# A minibinder for a Helicobacter outer membrane protein

The target is an outer membrane protein from Helicobacter, possibly a single domain of it.

Target sequence: MKKLAFVLCGFFFLSIAQADEMAGQNKFMIGASGSFGFMDRSSEYFNNQGFEIDQFDGDKSLSGFGGSARLGYDVYFKPTQAIRIYADYIGASFNKDEILGRMNLNHIGVNVDYYHYDFASGFGVFTGAGAVYNMGKTNLGNIDGIGVGFNVGGAYVINDYVELELRMKFILAEYFNNKAVNPVKLPNGAGAGTITAQNLDLDAPMYLMLGLNVRF

Starting binder: SDDDVKIDVEIIERDDGDGPLARVTFTLPPDADNDDVKDVIRKYGKAYLKVLGKEDLNKIILLVLLGDDHIEIIQLIPAKFVDEILAEL

Backbone model:
């Protein structure tokens, strides 16, 4: 019966009624957050004469905004400790980049997090990991690959059902296969205003997410 | 050579709002060398830049792939420089 009540998106109203309050019992959970993504891009750049251009070297920071959602199951083996097994979605649209354009990244993951709560403060901490399927659109083409995510953060228990969550997630994957076999410094056909790039490296995005989880 | 090159052209979302972006992808065999890359850009890049230079584009991205998924070269070409580039090819 709990699963059916949750599926109807009426869980909020059912939480007013008579919740199953047995401590240490497992709980279904759903959550949603706003997401802020941060990522570094680097590449080797060459002008139309084939000389490397230092002004594009290294640290191009990209930032993005979007949302996330999660659906899972908490296994409490103590009143203050749980394993959360869940699927999540994270999406973000990043600010425009000269190479990548306005990149859109989407991530679908399956995660296991360990939660440790302190009853006196209502505060909890968590850490975990998961497998992530990455999808994205860039001006260079689509991203499509598997990676690993790492989760860390804090939670604040508002009541028996609702918790506030601040989550950081790092997603490690290889986003482009582009280590140059032939480092071409002077391609004929590079003209005025042309910028040539090779060895594009896109660092793992870090997502900062603030939102709510409902457990029931 | 000509028989070994796969060419794809895609007009993608507007960048900076001034017009569409074109992405031209040349796919060469995995064992292509620098001379093969130069020949492809010289021969096919000229033809595609002539056609795309007539379009109302903001910029052109040329990709050279070795095999299906290995990006060897990325070139960012502002559309306003296409005529000058064609004179150099």

Nothing here is measured: the structures and the effects on binding are all computed predictions.

## Helix 2 and the binder's loops

The first mutant combines P30->E and I85->V, which, per the model, probably boost affinity for the target. Binder loop position 30 makes no lasting contact with either side chain. In helix 2, I85 rests against the target's G191, whereas the smaller valine meets N188. Along binder strand 4, I74 and L76 gain hydrophobic contacts with target I99 and I195, while Q75 loses its packing with T196. The new packing may explain the gain, but neither change can take the credit alone. Both are carried forward.

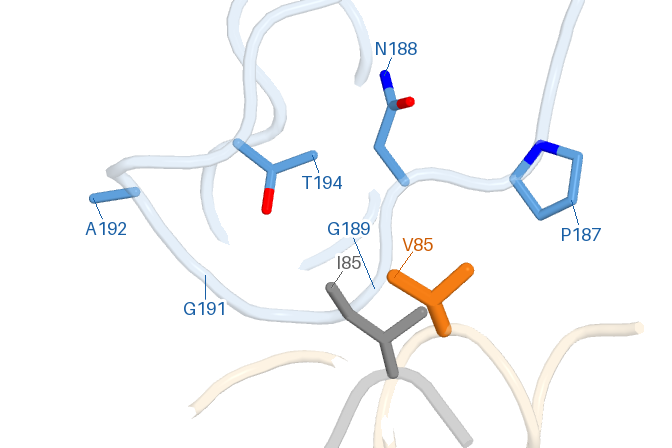
I85->V near target N188 and G191, with the old side chain gray, the new one orange and target residues blue. The close-ups each come from a single predicted structure, whose polar contacts are dashed; some don't hold up in repeat predictions, and the text doesn't count them.

Between the best design so far and the D15->P mutant, the better predicted binder is the former, by a wide margin. The model cannot place this mutant reliably on the target. Binder D15 lies in a loop and has no stable partner, so contacts do not explain the result. Proline may restrict the loop's shape.

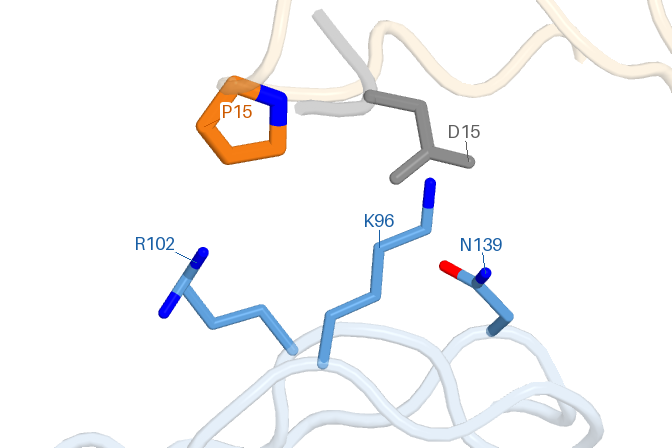
D15->P laid onto the earlier design's pose, near target K96, R102 and N139.

## Strand 4 and its neighbors

The binder bearing I73->Y is predicted to engage the target less tightly than the best design so far. From strand 4, isoleucine touches target V184, L186 and Q198. Tyrosine keeps V184 but trades the others for T196. Binder E72 loses its backbone hydrogen bond to Q198, and I74 and L76 lose their packing with target I99 and I195. The large ring seems to disturb the fit of the strand, and I73 stays.

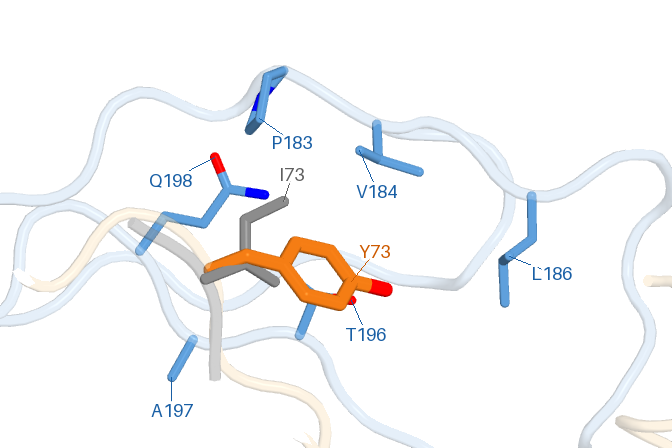
I73->Y among target V184, L186, T196 and Q198.

Following D18->Y and I73->R, the binder is expected to hold the target far less tightly, and no convincing complex emerges. Binder loop residue D18 forms a salt bridge with target K96, which tyrosine cannot replace. Arginine at 73 would bring a long, charged side chain to the target's hydrophobic V184 and L186. Either change could be responsible, and neither is kept.

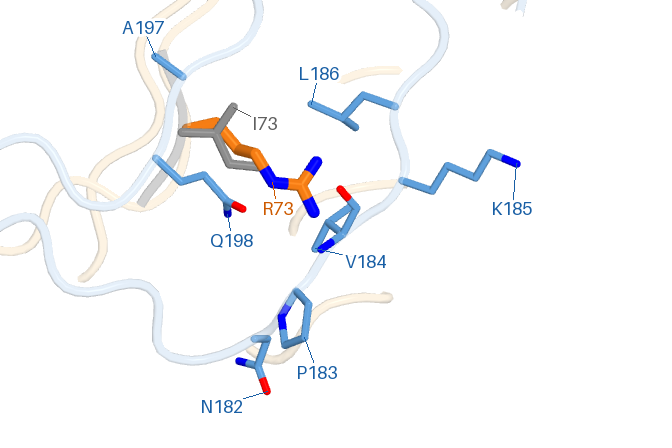
I73->R superimposed on the earlier design's pose, beside target V184, L186 and Q198.

For the mutant with R23->L and L66->A, predicted affinity is much lower than for the best design so far, and its placement is uncertain. On binder strand 2, R23 hydrogen-bonds to the backbone of target N139 and lies against L140. A leucine side chain cannot donate that bond. On strand 3, L66 touches target V181, which alanine may be too short to reach. Both changes are dropped.

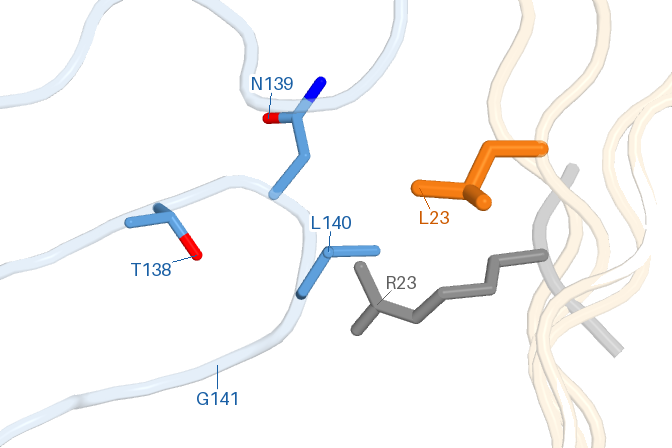
R23->L beside target N139 and L140.

According to the model, E72->G with I73->V probably raises affinity. Glycine gives up the glutamate's hydrogen bonds to the backbone of target V181 and N182, and only grazes the target. Valine keeps the contact with target Q198 but not those with V184 and L186. Elsewhere, binder I41 now meets L186, the backbone of E30 bonds to target K179, and N34 bonds to the backbone of target N182. Binder L63 loses its packing with L140, and H70 its bond to the K179 backbone. Smaller side chains on strand 4 may let the partners settle differently. The two changes are carried forward together.

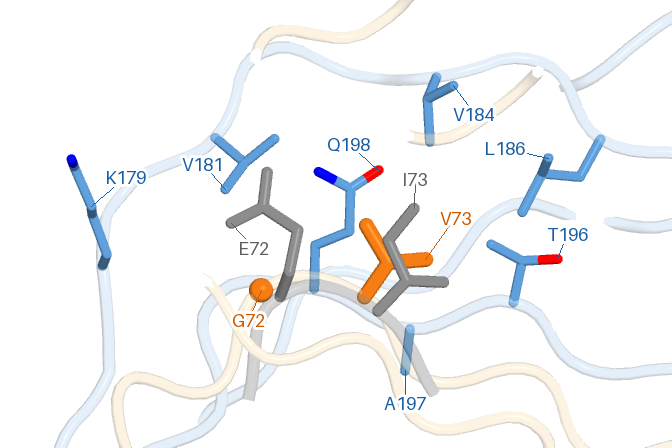
E72->G and I73->V near target V181, V184, L186 and Q198.

## Around the target's N139, L140 and F176

Of the I12->H, I71->Q mutant and the best design so far, the latter is by far the better predicted binder. The mutant has no dependable bound arrangement. Binder I12, on strand 1, contacts target N139. Binder I71 lies against target F176 while its backbone pairs with those of N177 and K179. Both replacements are more polar and may pack poorly, though their effects cannot be separated.

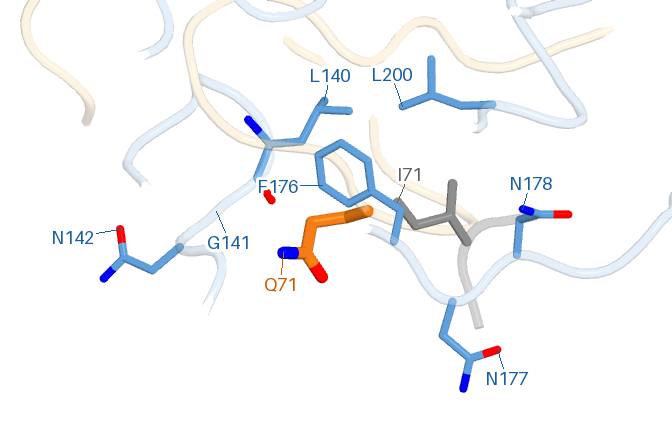
I71->Q laid onto the earlier design's pose, near target L140, F176 and N177.

With I71->W and F81->L, the modelled binder engages the target less tightly than the best design so far. Tryptophan reaches a hydrophobic cluster of target L140, I143, L200 and L202, but loses F176 and the backbone pairing with N177 and K179. Binder D69 also loses its bond to N177. In helix 2, position 81 shifts from target A192 to G193. The added hydrophobic contact apparently does not repay what is lost, although the leucine may share the blame. Neither change is retained.

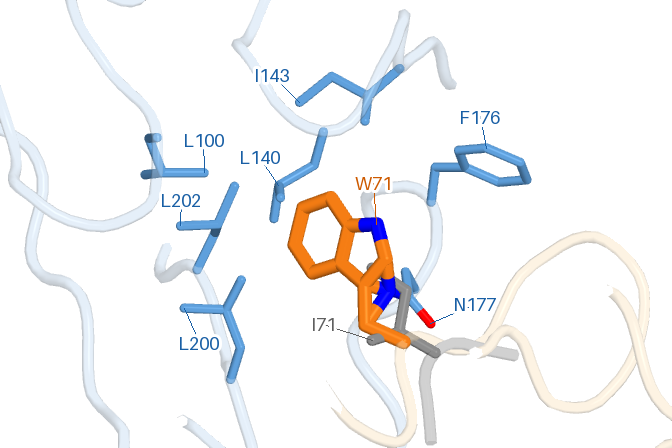
I71->W among target L140, I143, F176, L200 and L202.

After I12->L and L63->G, the binder is predicted to bind much more weakly, with no trustworthy position on the target. Leucine alters the shape of the side chain facing target N139. Binder L63 only brushes target L140, so little direct contact is at stake there. Glycine, however, is a poor strand former and might destabilize strand 3. The pair is set aside.

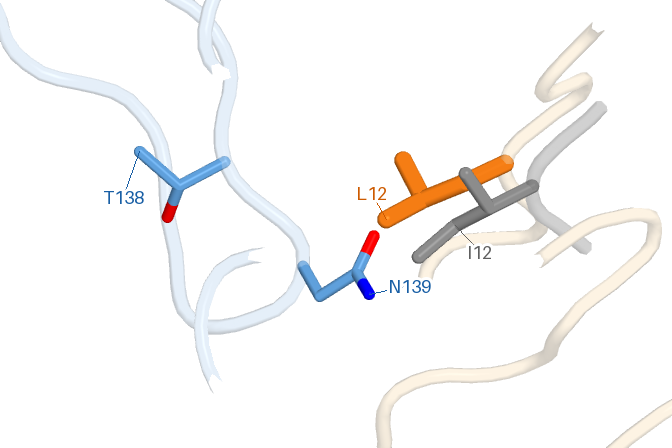
I12->L next to target T138 and N139.

## The flanking helices, loops and strands

The D16->F, E84->Q mutant has far lower computed affinity than the best design so far, and the model finds no clear way to seat it. Binder D16 sits against target K96, and E84, in helix 2, against target G189. Both changes remove a negative charge. An aromatic ring plausibly suits the lysine less well than aspartate does, but that change is not tested alone.

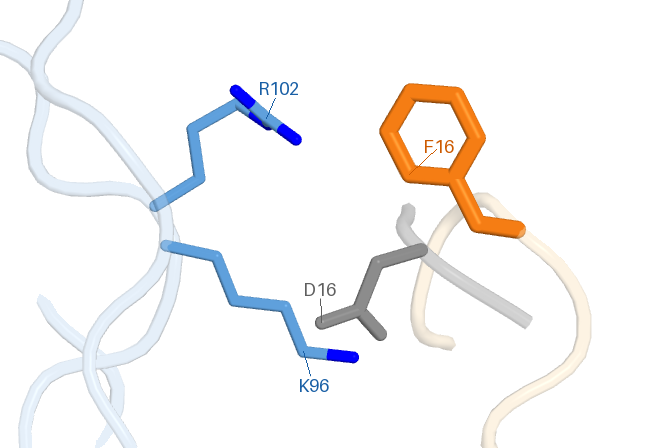
D16->F near target K96 and R102.

Per the model, D15->S with I61->V probably lowers affinity sharply, leaving the complex poorly defined. Binder D15 makes only glancing contact with target R102, as does strand 3's I61 with target N139 and L140. Such light contacts do not account for so large an effect. Neither change goes forward.

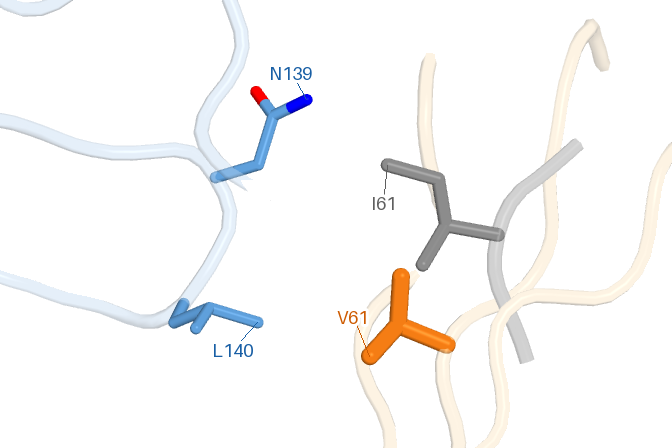
I61->V beside target N139 and L140.

Comparing the I41->M mutant with the best design so far, the prediction strongly favors the existing design. From helix 1, isoleucine presses against target L186, whereas methionine finds no lasting partner. Binder I74 gains contact with target A197, but D69 loses its bond to N177. A branched side chain may hold this spot better than a flexible one.

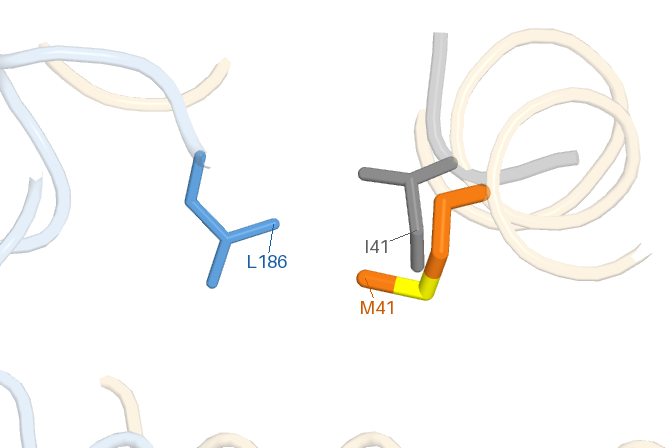
I41->M with target L186.

The binder carrying R23->Q is expected to engage the target far less tightly than the best design so far, and it cannot be positioned with confidence. Glutamine can donate hydrogen bonds, but it is shorter than arginine and uncharged. This single change suggests that arginine's reach to the target's N139 backbone and L140, or its charge, matters. The earlier mutant containing R23->L fits that reading.

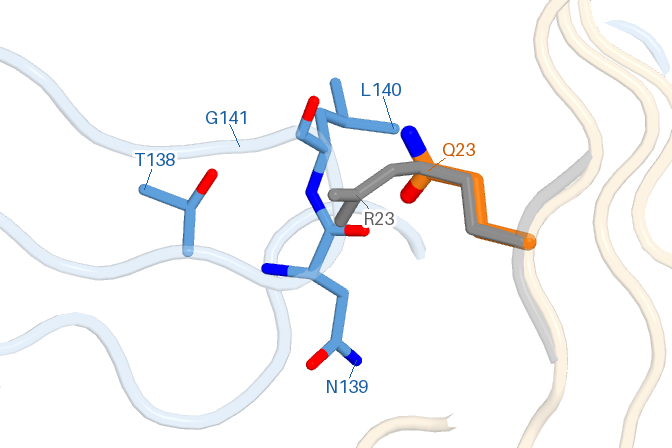
R23->Q superimposed on the earlier design's pose, beside target N139 and L140.

Following R14->D, the binder is predicted to bind more tightly. This loop position exchanges a hydrogen bond to target N139 for a salt bridge with K96, and binder D16 gains contact with target R102. Helix 2 also adjusts, with F81 moving from target A192 to G191 and E84 meeting A190. Reversing the charge probably makes an already acidic loop a better match for the target's lysine and arginine. The change is kept.

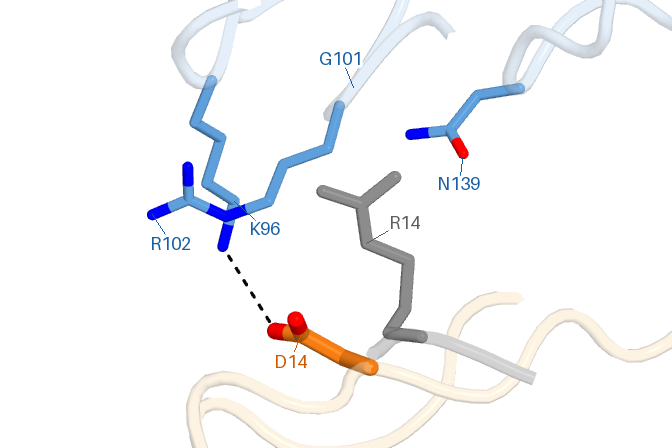
R14->D near target K96, R102 and N139.

For the mutant with I71->P and Q75->F, modelled affinity is far lower than for the best design so far. Proline still touches target F176, but it has no backbone NH, and the pairing with N177 and K179 disappears. Phenylalanine loses the glutamine's bond to the target's P187 backbone and merely skims V184, I195 and T196. Either loss of hydrogen bonding could loosen strand 4, and both changes are discarded.

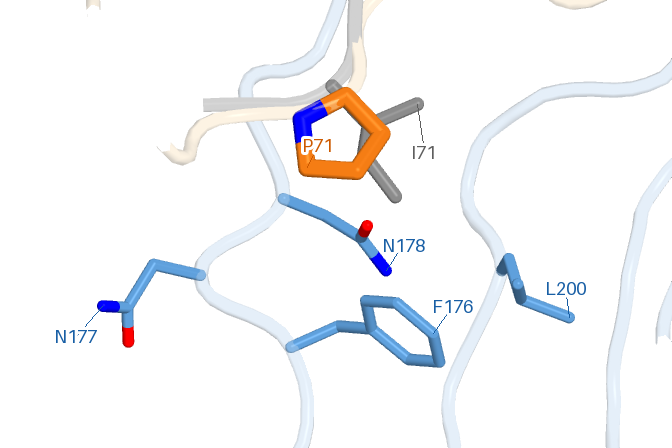
I71->P beside target F176, N177 and N178.

## What the target wants from a binder

The best design overall carries R14->D, P30->E, E72->G, I73->V and I85->V, and is predicted to bind far better than the start.

Final sequence: SDDDVKIDVEIIEDDDGDGPLARVTFTLPEDADNDDVKDVIRKYGKAYLKVLGKEDLNKIILLVLLGDDHIGVIQLIPAKFVDEVLAEL

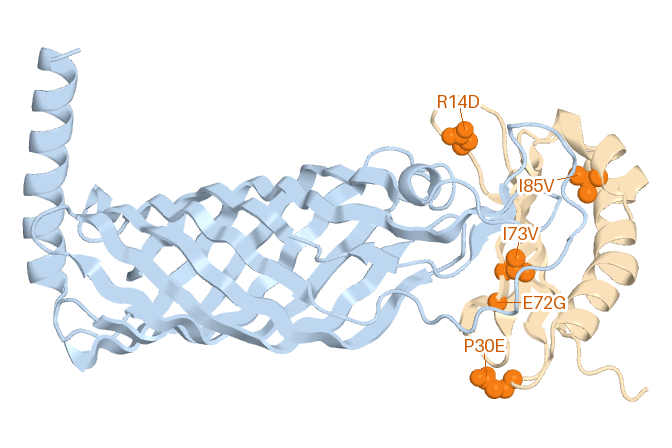
The final complex, with the target pale blue, the binder pale orange and side chains that differ from the start as orange spheres.

The predictions favor an interface built on binder strand 4. The backbone of I71 pairs with target N177 and K179, that of I74 with A197, and that of L76 with I195. Their aliphatic side chains cover target F176, L140, L200, I99 and I195, while binder Q75 bonds to the P187 backbone. Glycine at 72 and valine at 73 are favored as a pair.

Around this strand, the model prefers acidic residues at binder positions 14, 16 and 18, facing target K96 and R102, and arginine at 23, facing N139 and L140. It also prefers isoleucine to methionine at 41. In the final complex, binder E30 forms a salt bridge with target K179, and helix 2, including V85, lines the target loop from P187 to G191.

The predictions argue against tyrosine at binder position 73, proline at 15 and a shorter, neutral side chain at 23. Paired changes add less certain warnings against replacing I12 or I71, putting arginine at 73 or glycine at 63, and removing the acidic loop's charges.